User: What chemical problem does the regulatory protein RecX from Cytophagales pose for an antibody Fv?

The target sequence is: MNKEALKKAANFCAYQERTHHEVKEKLMEVGVYGDDSEEIVVWLIENNYLNEERFAKVFAGSKFRQKHWGRLKIRQELKLRKLSEYCIKAGMAEINDEDYMDTLLKIIDKKAHSLKGENPMMLKQKLVRYALSKGFENDLVWQTVNEILKS

The starting heavy chain (HC) and light chain (LC) are: VH: EVQLVESGGGLVKPGGSLRLSCAASGFTLNDYMMHWVRQTPEKRLEWVATIIRGADITYFPDSVKGRFTISRDNAKNSLYLQMNSLRAEDTAVYYCARFPNGQYDLGGVYDSVWGQGTTVTVSS VL: DIVMTQTPLSLSVTPGQPASISCKSSQRLVGSVIDNLLNWYLQKPGQSPQLLIYYASNRASGVPDRFSGSGSGTDFTLKISRVEAEDVGVYYCMQTRELPVTFGGGTKVEIK

The predicted pose of the binder on its target:
């Protein structure tokens, strides 16, 4: 096993969660690929430096809590990062349903406050478009917007 | 109970050597990336060494590289810092530590563990 | 190296009043998954540092609700909504985006 490549790959994983694809790209930058690359990836997995299920859980939790992304956007982004459906499912499970609905309510309410003075129809459309752009499900968005605007 | 206890500090002349020890209890050191961090008399915190889990791969800042060595004894669940060619600016309280570093902890708990510290004084 | 700048250097606060501490980094603290690789520590008198906030805004286990963190990119803030006597000590921000791990210079919080 190439010890210099292993040290670089371990450092790459040490301070941030990584995907298998990211690690293989990093190894390729230093001339390591094929079976030699796979050997290092296996070592990193066996020593818990690399774990795509953990990646998905941290990604979903972080994007939800820090960016207020809805499940549809989080799922899309995890798919783009080549995570398996199993890992994506595990990641989505980190988002508590009560917290999810509370966050949706909060971001729509805050957006409505910033749009004071809008025509009521335009306000509704802008709120729905905003929440959908964050990746929240259509039925939940319309339900929440209609509830907020009843007052 | 999770705990780190440092020892081995003392007074040493410039150019001398000292070995610090850190005993861990309540967790397995080899499961975590472990660090030495020092606090200067001015109360500034400076990172001085890292050893990764599962291997003897180590990292140091330029200020101590070539002079300091970090090691781990898994049988004793202990971490060591060997300090050679000591200088006056190495005077500090030395902590061994575990802290959040962007990875999901196996226990699902994001915490930080620091020992009580051991004082190193480098003076003529 | 990422330079961490804390302000103010010290605070003297009447009990029950709010306090706010700023930490600015010389580079963005964005990781591949975690957007804000910044932690806050409190070192009480005679004690080692203890974690208050991890990843800019998450309270560590057992940390009271009066502590909150915010900010992103290069600008971060720790707030104490109502300072209590037990909150006295030196507060440090710390980045873990890259080696070397670097700390702010500290903010001493005292009670008037």
């Amino acid at each position: 096993m190439n010890k210099e490549a292993l040290k670089k790959a371990a450092n790459f994983c040490a301070y941030q969660e990584r995907t298998h694809h990211e690690v293989k790209e990093k190894l390729m930058e230093v001339g390591v690929y094929g079976d030699d690359s796979e050997e290092i990836v296996v070592w990193l997995i066996e020593n818990n430096y690399l774990n795509e299920e953990r990646f998905a859980k941290v990604f979903a939790g972080s994007k939800f809590r820090q960016k207020h992304w809805g499940r549809l956007k989080i799922r899309q982004e995890l798919k783009l990062r080549k995570l398996s459906e199993y890992c994506i499912k595990a990641g989505m499970a980190e988002i508590n349903d009560e917290d999810y609905m509370d966050t949706l309510l909060k971001i729509i309410d805050k957006k409505a406050h910033s749009l004071k003075g809008e025509n009521p129809m335009m306000l509704k459309q802008k709120l729905v478009r905003y929440a959908l752009s964050k990746g929240f499900e259509n039925d939940l968005v319309w339900q929440t917007v209609n509830e907020i605007l009843k007052s | 109970e999770v705990q780190l206890v440092e020892s081995g500090g003392g007074l040493v002349k410039p150019g001398g050597s000292l070995r610090l020890s850190c005993a861990a209890s309540g967790f397995t050191l080899n499961d975590y990336m472990m660090h030495w961090v020092r606090q200067t008399p001015e109360k500034r915190l400076e990172w001085v060494a890292t050893i990764i889990r599962g291997a003897d791969i180590t990292y140091f800042p330029d200020s101590v590289k070539g002079r300091f060595t970090i090691s781990r004894d898994n049988a004793k669940n202990s971490l060591y810092l060997q300090m050679n060619s000591l200088r006056a600016e190495d005077t500090a309280v030395y902590y061994c530590a575990r802290f959040p570093n962007g990875q999901y902890d196996l226990g699902g708990v994001y915490d930080s563990v620091w020992g009580q510290g051991t004082t190193v004084t480098v003076s003529s | 190296d990422i330079v961490m700048t804390q302000t103010p250097l010290s605070l003297s606060v009447t009990p029950g009043q709010p306090a706010s501490i700023s930490c600015k980094s010389s580079q963005r603290l964005v990781g591949s998954v975690i957007d804000n690789l910044l932690n806050w520590y409190l070192q009480k008198p005679g004690q080692s540092p203890q974690l208050l906030i991890y990843y800019a805004s998450n309270r560590a286990s057992g940390v009271p609700d009066r502590f909150s963190g915010s900010g992103s990119g290069t600008d971060f803030t720790l707030k104490i909504s109502r300072v209590e006597a037990e909150d006295v000590g030196v507060y440090y921000c710390m980045q873990t985006r890259e080696l070397p791990v670097t700390f702010g210079g500290g903010t001493k919080v005292e009670i008037k």

Advisor: The site combines helices bearing aromatic and basic side chains with loops that expose backbone, so a binder has to cover greasy surface while satisfying the polar groups beside it. All structures and outcomes here are computed predictions, not measurements. Numbering is sequential along each chain, and antibody residues carry HC or LC.

User: What happens with HC Y59H and LC L37R together?

Advisor: This candidate underperforms in silico. In the starting design, HC Tyr59 lies against target Lys7 and Asn11 and hydrogen-bonds to the Lys7 backbone, while LC Leu37 touches target Gln16. The candidate cannot be placed reliably on the target, so its contacts are unknown, and neither replacement can be blamed alone. The start remains the parent sequence.

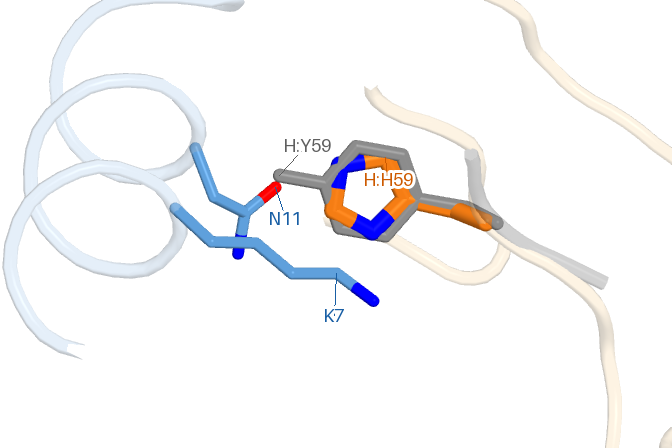
HC Y59H is shown near target Lys7 and Asn11, with the old side chain gray, the new one orange and target residues blue. The close-ups each come from a single predicted structure, whose polar contacts are dashed; some don't hold up in repeat predictions, and the text doesn't count them.

User: How about HC I52L with LC D35E?

Advisor: The pair is predicted to bind much more tightly and becomes the parent sequence. LC Asp35 forms a salt bridge with target Lys63, whereas glutamate, one methylene longer, reaches both Lys63 and Lys67. HC residue 52 rests on target Tyr49 before and after. The added charge pairing is a plausible cause, but the two replacements are not tested separately.

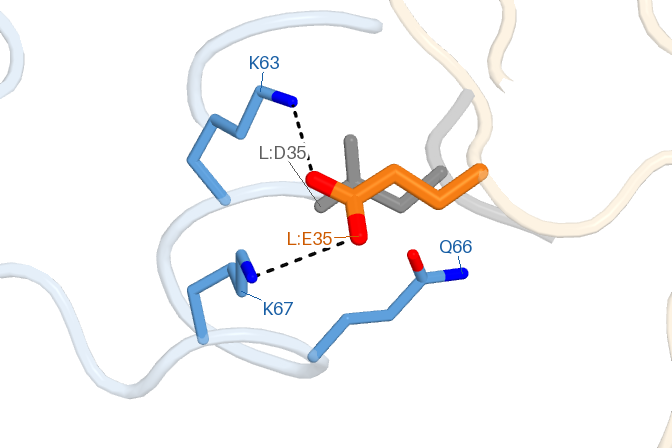
LC D35E is shown with target Lys63, Gln66 and Lys67.

User: What does HC R53P do?

Advisor: It is predicted to be harmful. HC Arg53 leans on target Tyr49 and hydrogen-bonds to the backbone of target Asn47 and Asn48. Proline keeps only the bond from its own backbone to Tyr49, and nearby HC Ala55 loses touch with target Trp43. The rigid ring may disturb the loop as well as removing hydrogen-bond donors.

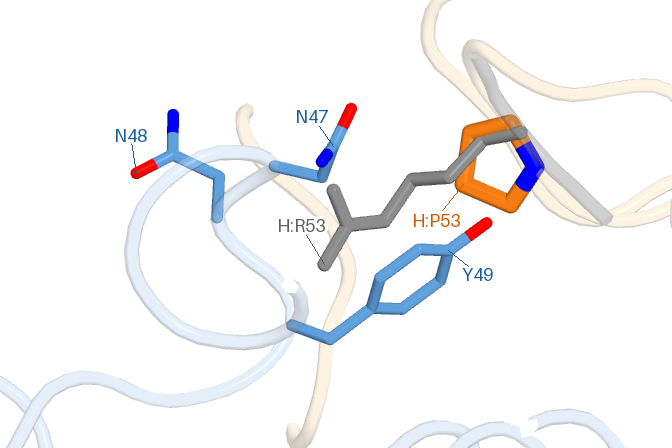
HC R53P appears beside target Asn47, Asn48 and Tyr49.

User: And HC A55V?

Advisor: The modelled interface improves, and valine joins the parent sequence. Alanine contacts target Trp43, while valine spans both Trp43 and Asn47. Its extra methyl groups probably fill the space better, outweighing a lost hydrogen bond between HC Arg53 and the target Asn47 backbone.

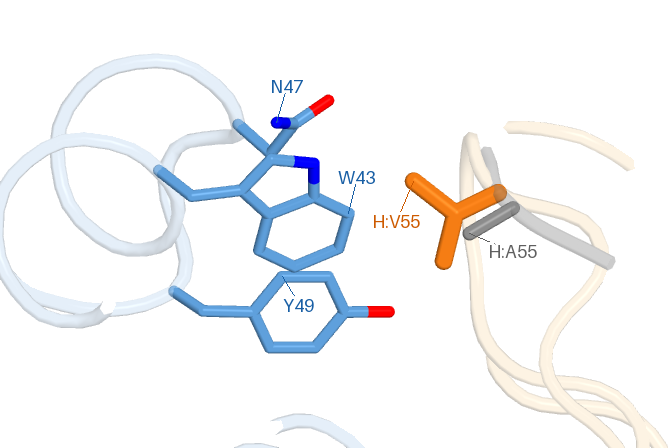
HC A55V is drawn with target Trp43, Asn47 and Tyr49.

User: How does HC R53S fare?

Advisor: It is a poorer predicted binder. Serine hydrogen-bonds to target Tyr49 but gives up arginine's packing against that ring and its bond to the target Asn48 backbone. Together with proline, this suggests that arginine's reach is worth having, even close to the positive charge of target Arg54.

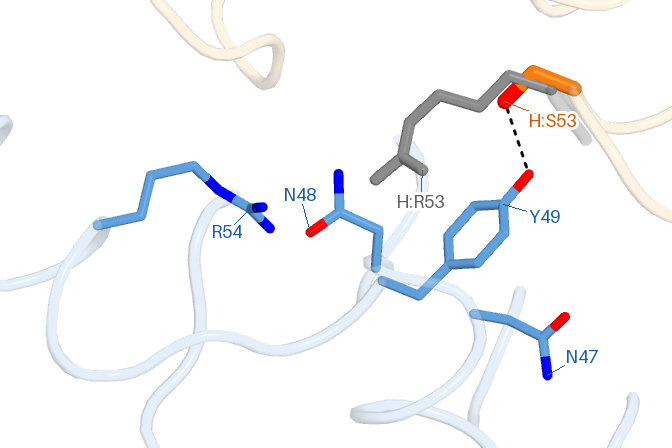
HC R53S is shown among target Asn47, Asn48, Tyr49 and Arg54.

User: What about LC G31V?

Advisor: The modelled interface deteriorates sharply. LC Gly31 only grazes target Gln16. Valine presses against it, but the neighbouring LC Ser32 loses its backbone hydrogen bond to Gln16, and LC Val101 parts from target Tyr15. A side chain here seems to push the loop out of position.

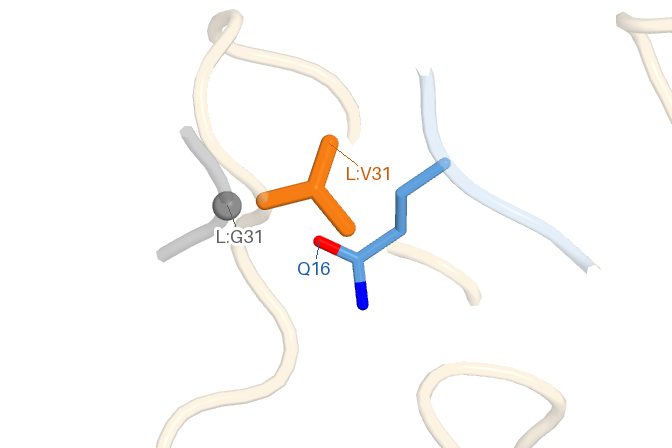
LC G31V appears next to target Gln16.

User: What comes of HC T58L plus LC G31L?

Advisor: This candidate is predicted to bind far more weakly. HC residue 58 keeps its backbone hydrogen bond to target Lys7. LC Leu31 meets target Gln16, which loses its bonds to the backbones of LC Ser32 and LC Arg97. The resemblance to valine points to crowding at LC position 31, although the HC replacement may contribute.

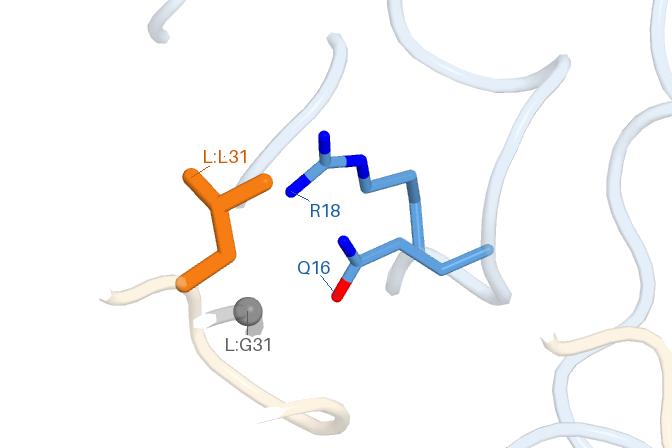
LC G31L is drawn with target Gln16 and Arg18.

User: How does LC R97T compare?

Advisor: It is predicted to be harmless but brings no gain, so the parent sequence stays. LC residue 97 bonds to target Gln16 through its backbone, which threonine also supplies. Contact between LC Val101 and target Tyr15 disappears without evident cost.

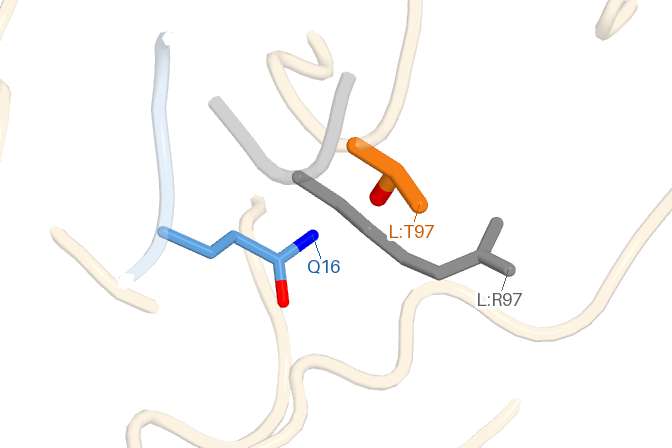
LC R97T is shown beside target Gln16.

User: And LC L99G?

Advisor: Glycine outperforms leucine in silico and is carried forward. LC Leu99 lies against target Asn11 and Tyr15, whereas glycine makes a backbone hydrogen bond to Asn11. Several other contacts with Tyr15 go, and LC Glu35 settles against target Lys67. Removing the side chain may let the backbone approach closely enough to bond.

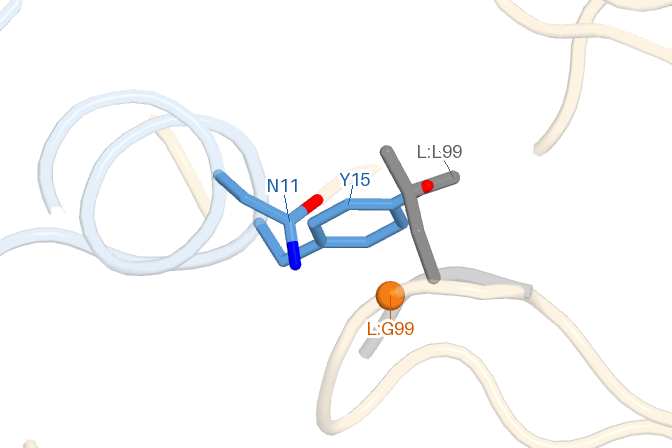
LC L99G appears with target Asn11 and Tyr15.

User: What is the effect of HC L52D?

Advisor: It is predicted to be very harmful. HC Leu52 covers target Ala10, Ala14 and Tyr49. Aspartate still touches Tyr49 and hydrogen-bonds to it, but leaves both alanines, while HC Arg53 and LC Gly99 lose their backbone bonds to target Tyr49 and Asn11, respectively. Burying a carboxylate on this nonpolar patch probably costs more than the new bond repays.

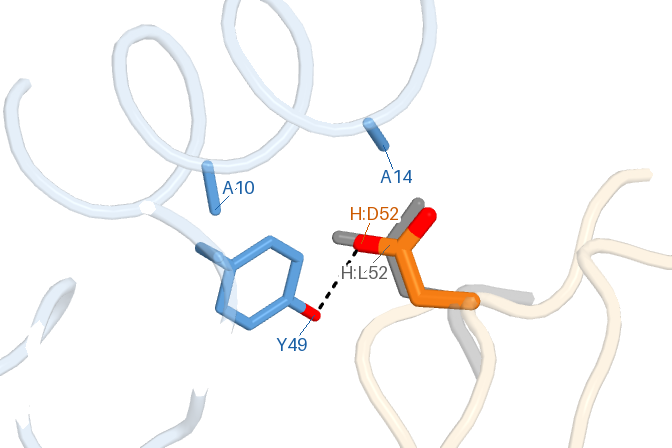
HC L52D is drawn with target Ala10, Ala14 and Tyr49.

User: What does LC R97K give?

Advisor: Predicted binding is about unchanged, and arginine stays. Lysine preserves the backbone bond to target Gln16, as threonine does, suggesting that the side chain matters little here.

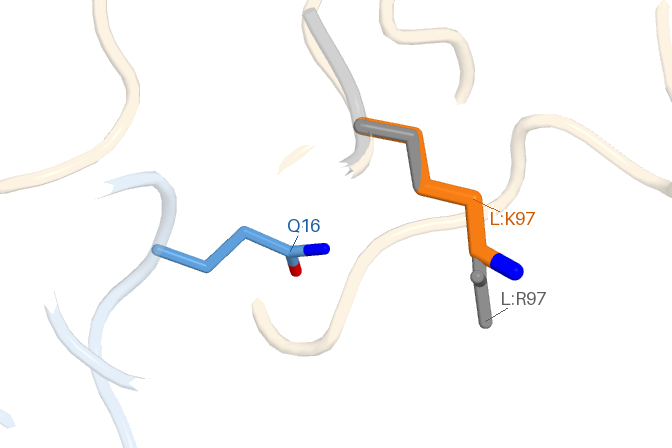
LC R97K is shown near target Gln16.

User: How about HC Q103G with LC G99M?

Advisor: The combination is a much poorer predicted binder. HC Gln103 hydrogen-bonds to the backbone of target Cys13 and Tyr49 and nestles against Gln16 and Tyr49, whereas glycine merely brushes target Glu17. LC Met99 trades the backbone bond to target Asn11 for leucine-like contact with Asn11 and Tyr15. Both replacements plausibly hurt, in unknown proportions.

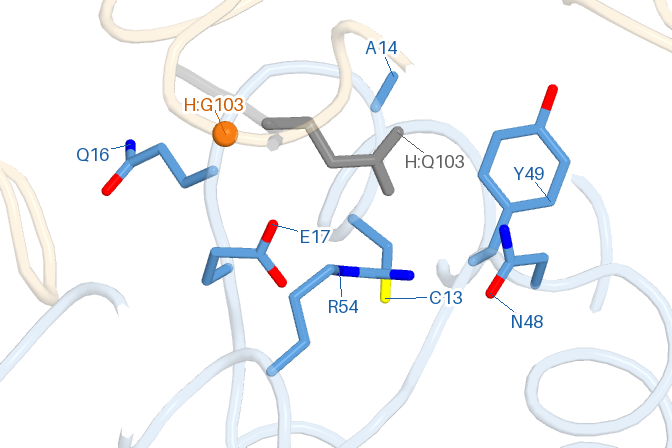
HC Q103G appears among target residues including Cys13, Gln16, Glu17 and Tyr49.

User: What happens with HC Y104K?

Advisor: The candidate holds level in silico and is not adopted. Lysine loses the ring's contacts with target Glu17 and Val58 but retains the backbone hydrogen bond to Glu17, which may be the more important interaction.

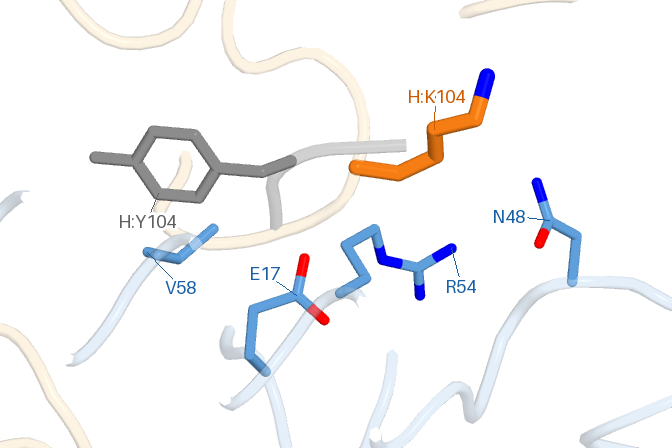
HC Y104K is drawn with target Glu17, Asn48, Arg54 and Val58.

User: And HC I57V together with HC G102F?

Advisor: The pair is predicted to be harmless, leaving the parent sequence as it is. HC Val57 keeps isoleucine's contact with target Trp43 but not with Lys7. HC Phe102 exchanges glycine's backbone bond to target Tyr15 for contact with target Val58. The effects may be small or may cancel.

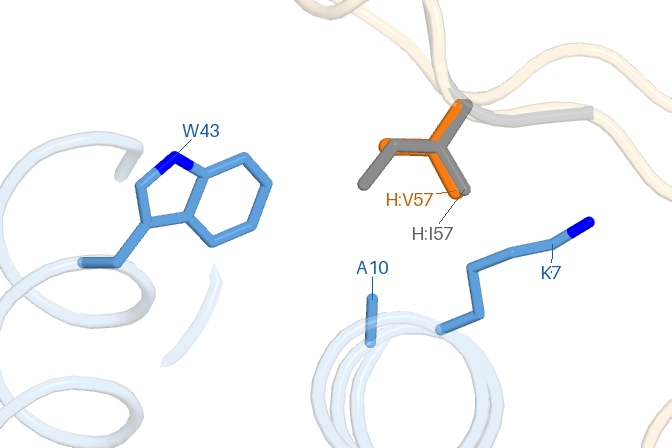
HC I57V is shown with target Lys7, Ala10 and Trp43.

User: What about LC T96V?

Advisor: It makes no appreciable difference to predicted binding, and threonine stays. Either side chain only skims target Tyr15, so swapping a hydroxyl for a methyl probably matters little. HC Asn101 loses its bond to the target Ala14 backbone with no apparent penalty.

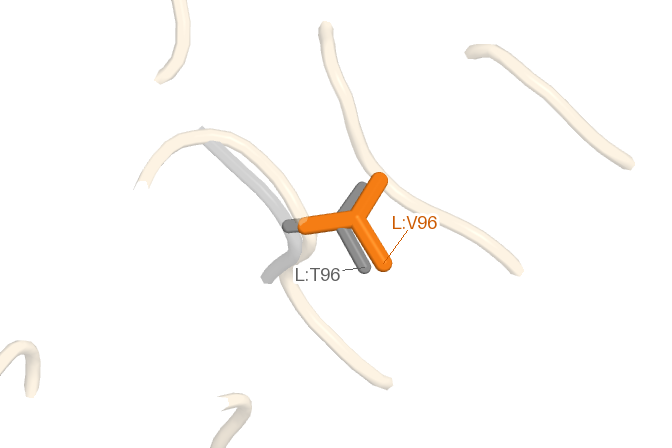
LC T96V is shown with no target residue close enough to draw.

User: Which design comes out best, and what does this target want?

Advisor: The best carries HC I52L, HC A55V, LC D35E and LC L99G. It is a far better predicted binder than the start, with a confidently modelled interface.

Its sequence is: VH: EVQLVESGGGLVKPGGSLRLSCAASGFTLNDYMMHWVRQTPEKRLEWVATILRGVDITYFPDSVKGRFTISRDNAKNSLYLQMNSLRAEDTAVYYCARFPNGQYDLGGVYDSVWGQGTTVTVSS VL: DIVMTQTPLSLSVTPGQPASISCKSSQRLVGSVIENLLNWYLQKPGQSPQLLIYYASNRASGVPDRFSGSGSGTDFTLKISRVEAEDVGVYYCMQTREGPVTFGGGTKVEIK

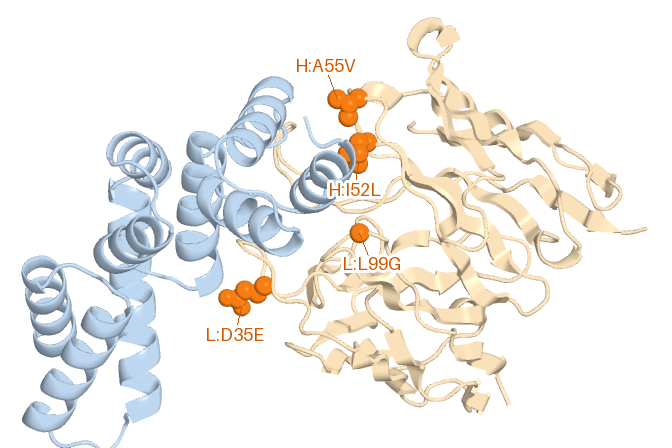
The whole complex is shown with the target pale blue, the binder pale orange and side chains that differ from the start as orange spheres.

The predictions favor nonpolar side chains on the patch formed by target Ala10, Ala14, Trp43 and Tyr49, namely HC Leu52 and HC Val55, with the long HC Arg53 reaching the adjacent target backbone. They also favor LC Glu35 between target Lys63 and Lys67, and keeping HC Gln103, HC Tyr59 and LC Leu37, although that evidence comes from paired replacements.

Near target Gln16 and Asn11, they favor glycine at LC positions 31 and 99, apparently to leave room for backbone hydrogen bonds. LC positions 96 and 97 and HC position 104 tolerate the alternatives tried. The changes to avoid are a carboxylate at HC position 52, a short side chain at HC position 53, and bulk at either of those LC glycines.